Residue replacements in a minibinder against a Streptomyces hydrolase

Target, a Streptomyces hydrolase: MYTLWAELTEAHVTAAFDGAPWLARIRDVWAEIRGSGDYCAVVSLSPSFFVERLLDWGAHAAFGSQFPAVPFVEPMDPAGALTAAAKVTIADRLCEQFGIGRADCVAYGDSMSDRDLFGAVPVSVAVNADGHLAGLATYSYTGRDLWEAYELTRGAR

Starting binder: MSEREERERLERFFRDPGRSDAEDLPEILRLAARYLPDRAAEVFEAFRRAGRLRPSLTILVFR

Backbone model:
């Protein structure tokens, strides 16, 4: 029973992940970043079991709100819930880890939870965002293909 | 917000997860972790049924 529950739960997570409306060419962008000697990370207020699957797509790091592993039998930790402010803290932690300052960071985001981060880095792209976030960003992108958003920033440094 | 108000908000979410705004779900996760830490499977199922497991991402590139 326990093994079947885990398999069914994993299938539900996989179906949700595979069925999400991802931008096109995310993996191609991350492969290009890796090939350039740069690093990429993802941060989301969404649960960690969902966000961490992006490591398999080639992200160097992935941060979501802490959530137990499938099949969700361990307790949740209230200290593990991410906030919008935590995105800046995570960016600084990653800068230290990668040996790169904020001056060499680019942020892409789609919601006002990215407001403080966009103010903290020199280059940002509002991706399919409302006008409030778009007004704070260096660039604004509307579309379905991450490569197009990435191309906006290739010469920005 | 008081504990009573937080628990009522969480109860309303579980009663009808599909009525929650997407922007509320991080706070719902925080409240669930605080008040219902042993019910992760029920929280997951509620998010899944509400269609709220989705790719709202911040991407950072370090050059």
């Amino acid at each position: 029973m326990y093994t079947l529950w885990a398999e069914l739960t994993e299938a539900h997570v996989t179906a949700a992940f595979d069925g999400a409306p991802w931008l096109a060419r995310i993996r191609d962008v991350w492969a290009e970043i890796r090939g350039s000697g740069d690093y990429c990370a993802v941060v989301s207020l969404s649960p960690s079991f969902f966000v961490e699957r992006l490591l398999d797509w080639g992200a160097h790091a992935a941060f979501g709100s802490q959530f137990p592993a499938v099949p969700f039998v361990e307790p949740m930790d209230p200290a593990g819930a991410l906030t919008a402010a935590a995105k800046v803290t995570i960016a600084d932690r990653l800068c230290e880890q990668f040996g790169i300052g904020r001056a060499d960071c680019v942020a892409y985001g789609d919601s006002m939870s990215d407001r403080d981060l966009f103010g903290a880095v020199p280059v940002s792209v509002a991706v399919n965002a409302d006008g409030h976030l778009a007004g704070l960003a260096t660039y604004s992108y509307t579309g379905r293909d991450l490569w197009e958003a990435y191309e906006l920033t290739r010469g920005a440094r | 917000m008081s504990e009573r108000e937080e628990r009522e908000r969480l109860e309303r979410f579980f009663r009808d997860p599909g009525r929650s705004d997407a922007e509320d779900l991080p706070e719902i996760l925080r409240l669930a972790a605080r008040y219902l830490p042993d019910r992760a499977a029920e929280v997951f199922e509620a998010f899944r049924r509400a269609g709220r497991l989705r790719p709202s991402l911040t991407i950072l590139v370090f050059r």

All structures and changes in binding were computed, and none was measured.

(1) Leu57Glu and Ile59Arg reduced predicted binding relative to the starting binder, the initial template. Glu57 traded packing against target Trp22 and Leu54 for hydrogen bonds to the target backbone. Arg59 still touched target Tyr108 but lost Leu146. Charged side chains probably suited these nonpolar surfaces poorly.

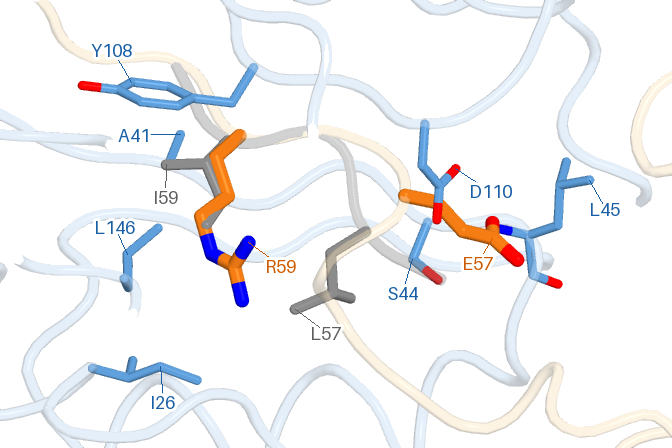
Leu57Glu and Ile59Arg near target Leu45, Tyr108, Asp110 and Leu146, with old side chains gray, new ones orange and target residues blue. Throughout, dashed lines are the polar contacts of just the one model drawn; some don't hold up in repeat predictions, and the text doesn't count them.

(2) Computed binding went down with Arg39Leu and Val61Thr, and the mutant could not be placed reliably. Arg39 had only grazed the target, whereas Val61 had rested against target Ile33 and Tyr108, where threonine's hydroxyl may have been unfavorable.

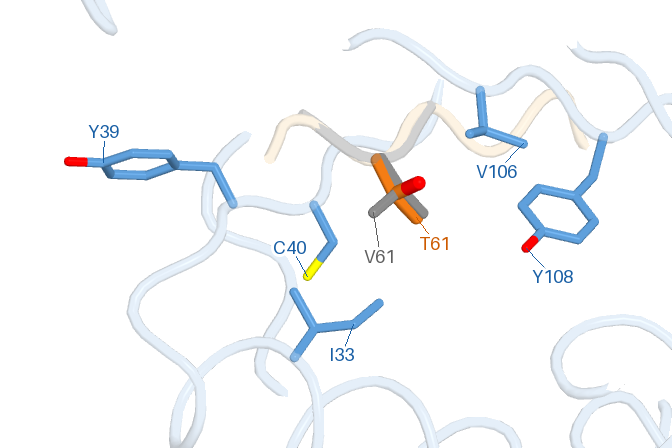
Val61Thr near target Ile33, Val106 and Tyr108.

(3) Pro37Arg with Val61Ile reduced predicted binding. Ile61 additionally reached target Tyr150, but Arg37 exchanged a backbone hydrogen bond with target Met76 for a bond to the Val73 backbone. Binder Leu53 also left target Ala16 and Phe50, so the losses may have outweighed the added packing.

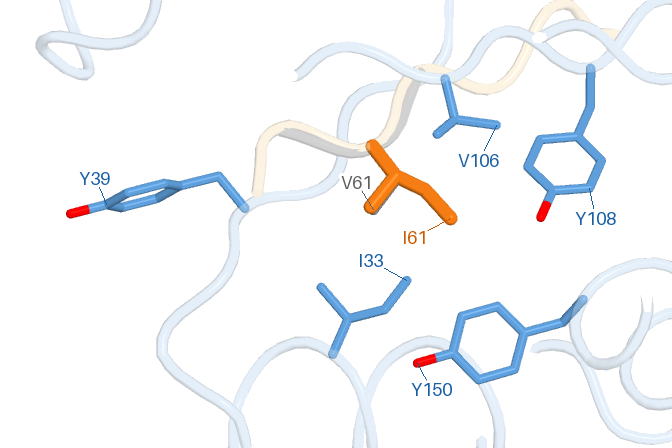
Val61Ile near target Ile33, Tyr108 and Tyr150.

(4) The mutant carrying Arg39His, Ile59Lys and Arg63Lys had reduced predicted binding. Its placement was uncertain, but a charge where Ile59 had met target Tyr108 and Leu146 was a plausible cost, as in mutant 1.

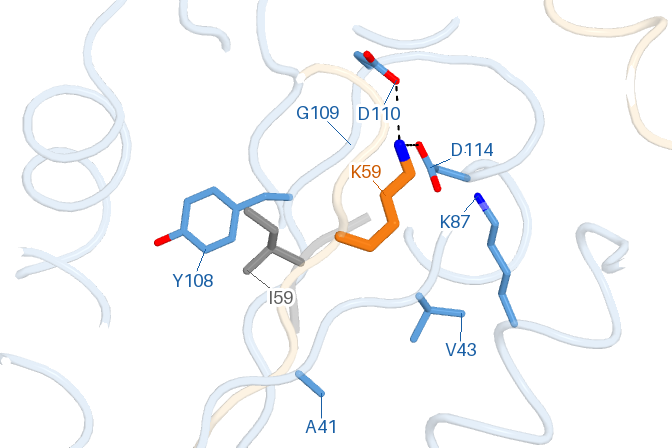
Ile59Lys near target Tyr108, Gly109 and Asp110.

(5) With Pro37Ile and Arg63Tyr, computed binding went down. Tyr63 gained packing against target Val106 and Arg157 but lost the hydrogen bond to the Thr153 backbone. Ile37 lost the backbone bond with target Met76. The new packing apparently did not compensate.

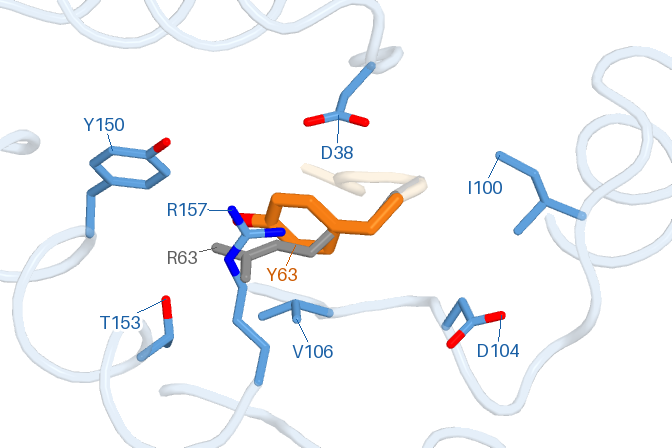
Arg63Tyr near target Asp38, Val106, Thr153 and Arg157.

(6) Arg48Leu and Phe62Trp lowered predicted binding. Position 48 shifted from target His12 to Ala16. Trp62 stayed in the pocket lined by target Tyr39, Leu94, Cys95, Phe98, Ile100 and Cys105, and also reached target Ala41. Binder Ala40, Phe44 and Leu53 lost some contacts, which may have offset this gain.

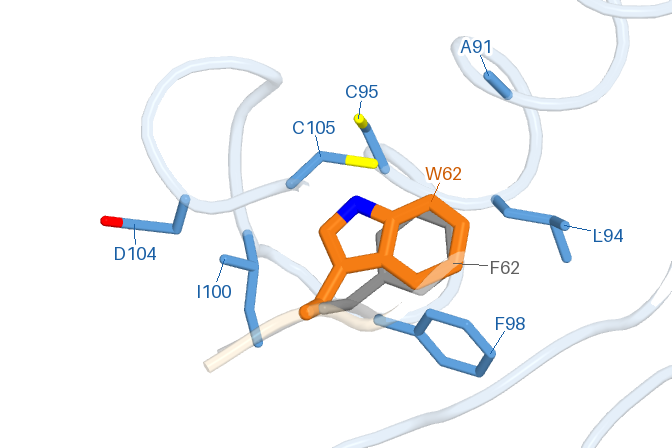
Phe62Trp among target Leu94, Cys95, Phe98 and Ile100.

(7) Ser56Lys, Ile59Leu and Arg63Val greatly reduced predicted binding, and no dependable pose emerged. Ser56 had hydrogen-bonded to target Asp110, and Arg63 to the backbone of target Thr153. Disruption of either bond could have contributed.

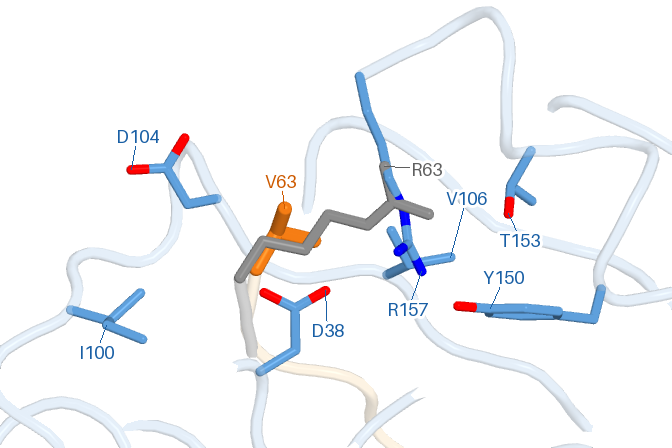
Arg63Val near target Asp38, Asp104 and Thr153.

(8) Computed binding went down with Val43Tyr and Arg54Gln. Gln54 gained packing against target Pro21, but Tyr43 made no persistent contact, whereas valine had lain against target Phe67 and Met76. The ring may have been too large for that site.

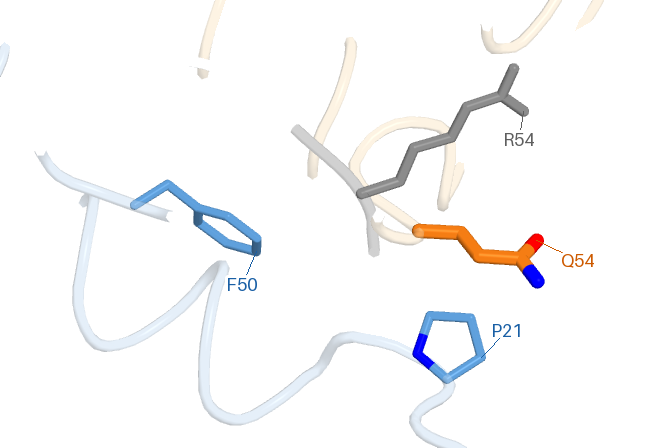
Arg54Gln near target Pro21 and Phe50.

(9) Arg34Trp, Arg54Glu and Thr58Tyr sent computed binding sharply down and left the pose unresolved. Both arginines had been peripheral, while Thr58 had packed against target Val43 and hydrogen-bonded to Lys87 and Asp114. Tyrosine was probably too bulky to preserve that arrangement.

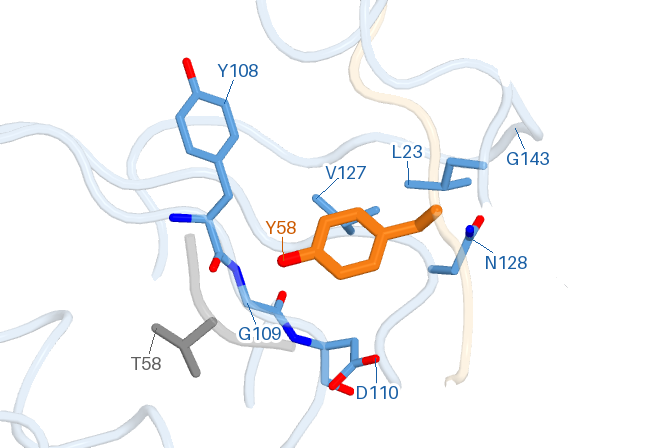
Thr58Tyr, with the mutant laid onto the template's pose, near target Leu23, Tyr108 and Asp110.

(10) Predicted binding was reduced by Phe44Asn, Ser56Gln and Arg63Tyr. Asn44 lost phenylalanine's contacts with target His12, Val13, Phe49, Phe67 and Phe72. The binder adopted a different pose, with Gln56 beside target Asp38 and Tyr63 against target Leu45, possibly because an aromatic anchor was gone.

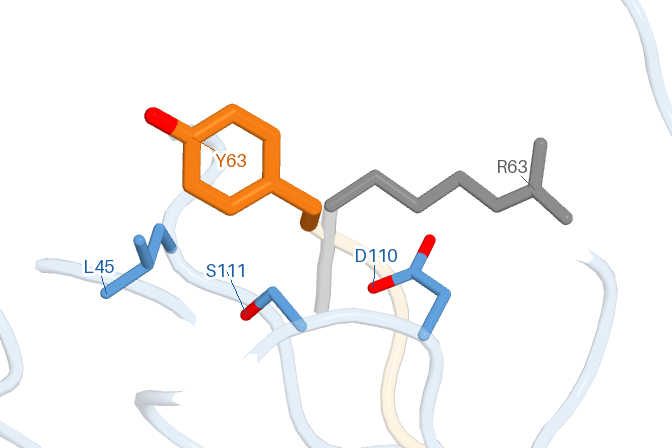
Arg63Tyr, with the template laid onto the new pose, near target Leu45, Asp110 and Ser111.

(11) Predicted binding was improved by Pro26Ala and Ala33Met. Position 26 moved from target Leu45 to Ser46, Pro47 and Phe67. Where Ala33 had touched target Met76 and Pro78, Met33 reached Phe67, Pro68, Phe72, Pro75 and Met76. Its long, flexible side chain probably covered this nonpolar patch more fully, although neither replacement was tested alone. This mutant became the template.

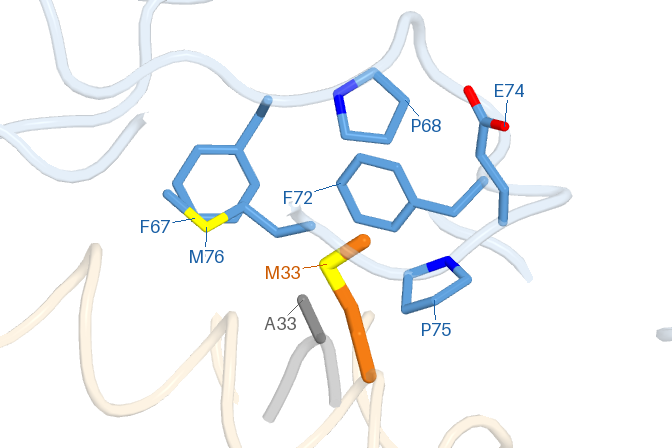
Ala33Met, with the previous binder laid onto the new pose, near target Phe67, Pro68, Phe72 and Met76.

(12) Phe44Asn with Leu57Gln greatly reduced predicted binding and gave no reliable placement. In the new template, Phe44 lay against target Leu8, Val13, Ala16, Phe49 and Phe50, and Leu57 against target Trp22 and Leu54. Polar amides were likely poor substitutes on both surfaces.

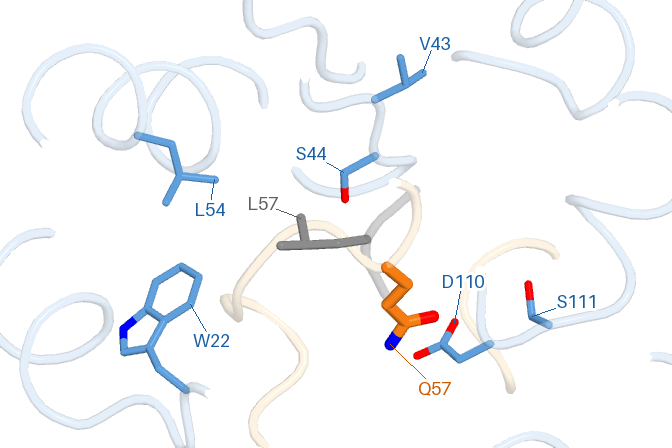
Leu57Gln near target Trp22, Leu54 and Asp110.

(13) With Leu25Tyr, Arg54Asn and Thr58Ala, computed binding went down steeply. Tyr25 retained contact with target Pro47, but Asn54 lost target Trp22 and a salt bridge to Asp110. Ala58 kept its backbone pairing with target Val43 while losing its packing and the hydrogen bonds to target Lys87 and Asp114. These polar losses probably mattered.

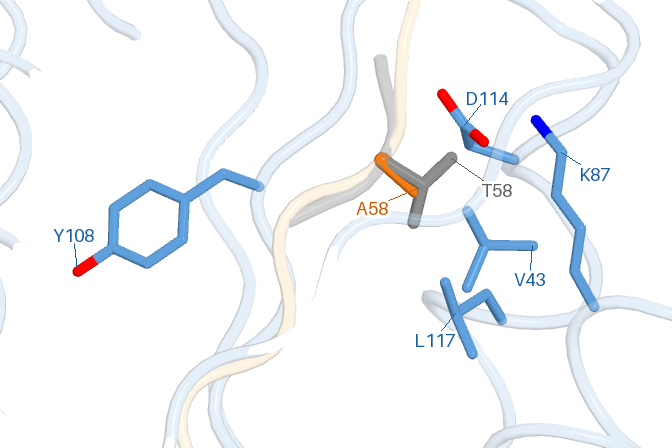
Thr58Ala near target Val43, Lys87 and Asp114.

(14) Ala26Pro, Met33Ala and Pro55Phe greatly reduced predicted binding. The two reversions gave up the broad packing around target Phe67, and binder Glu23 lost hydrogen bonds to target Ser111 and Ser113, both likely costs. Phe55 kept target Trp22 and Phe50 and exchanged Val51 for Leu54; its own effect was unclear.

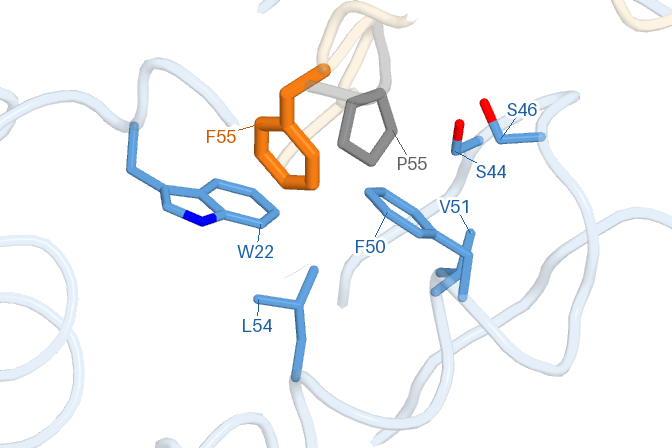
Pro55Phe near target Trp22, Phe50, Val51 and Leu54.

(15) Computed binding went up with Ser20Ala, Ala40Val and Thr58Ser. Position 20 made no lasting target contact before or after. Val40 packed against target Phe72, which alanine had only brushed. Ser58 packed less extensively than threonine but kept the hydrogen bonds to target Lys87 and Asp114. The added nonpolar contact may have helped, though no replacement was isolated. All three entered the template.

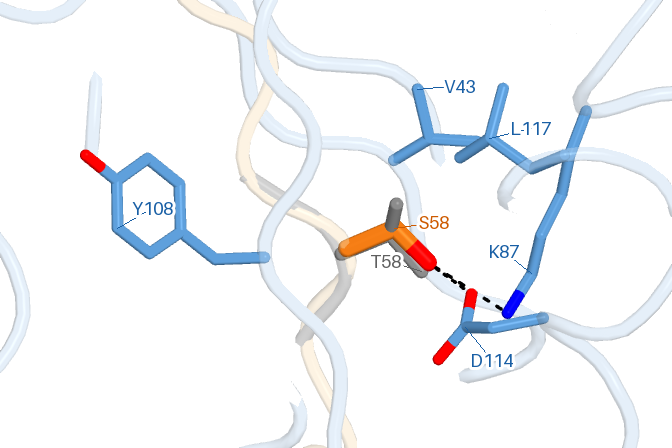
Thr58Ser near target Val43, Lys87 and Asp114.

(16) Leu29Tyr and Arg54Phe caused a large drop in predicted binding. Position 29 moved from target Phe49 and Phe67 to Trp5 and Met76, and binder Ala26 and Arg30 lost packing. Phe54 gave up target Trp22 and a hydrogen bond to the Pro21 backbone for Ala16, Ala20 and Phe50. The rings may have displaced the binder helix carrying residue 29.

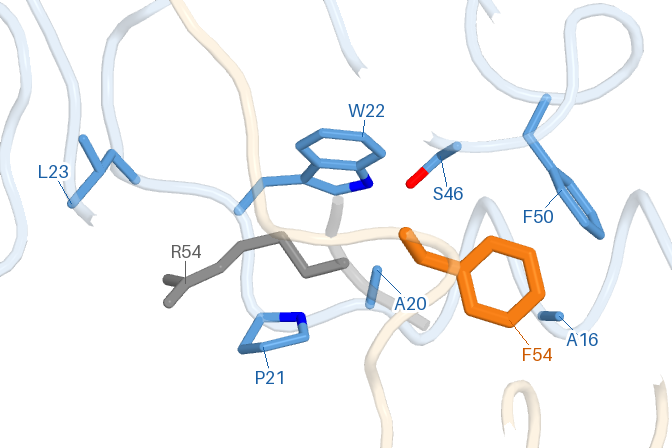
Arg54Phe near target Ala16, Pro21, Trp22 and Phe50.

Mutant 15 was the best design overall, with predicted binding greatly improved over the start. It carried Ser20Ala, Pro26Ala, Ala33Met, Ala40Val and Thr58Ser.

Final binder: MSEREERERLERFFRDPGRADAEDLAEILRLAMRYLPDRVAEVFEAFRRAGRLRPSLSILVFR

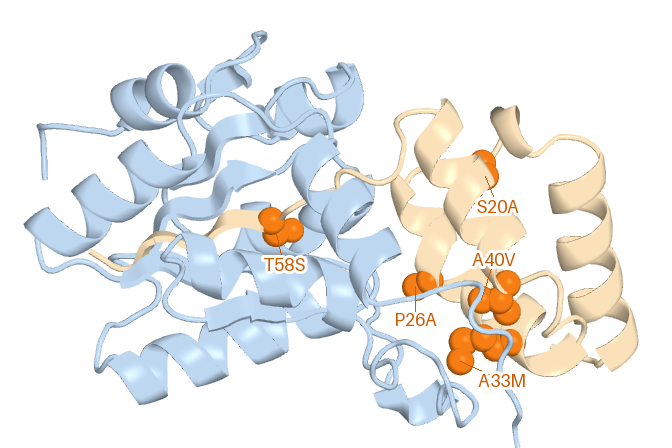
The final complex, with the target pale blue, the binder pale orange and side chains that differ from the start as orange spheres.

The predictions favored a binder strand, residues 58–62, paired through its backbone with target strands on both sides. It carried a small hydroxyl side chain at 58 for target Lys87 and Asp114, followed by nonpolar Ile59, Leu60, Val61 and Phe62. Around it, binder Arg54, Ser56 and Arg63 supplied hydrogen bonds, and Pro55 and Leu57 supplied packing. On the binder helices, the favored set was a small Ala26, a long Met33, aliphatic Leu29 and Val40, and aromatic Phe44, together covering target Phe49, Phe50, Phe67 and Phe72. Because replacements always came in groups, what to avoid was inferred: the predictions disfavored mutants with polar or charged side chains at binder positions 44, 57, 59 or 61, larger rings at 29, 43, 58 or 62, no hydroxyl at 58, or no arginine at 54 or 63.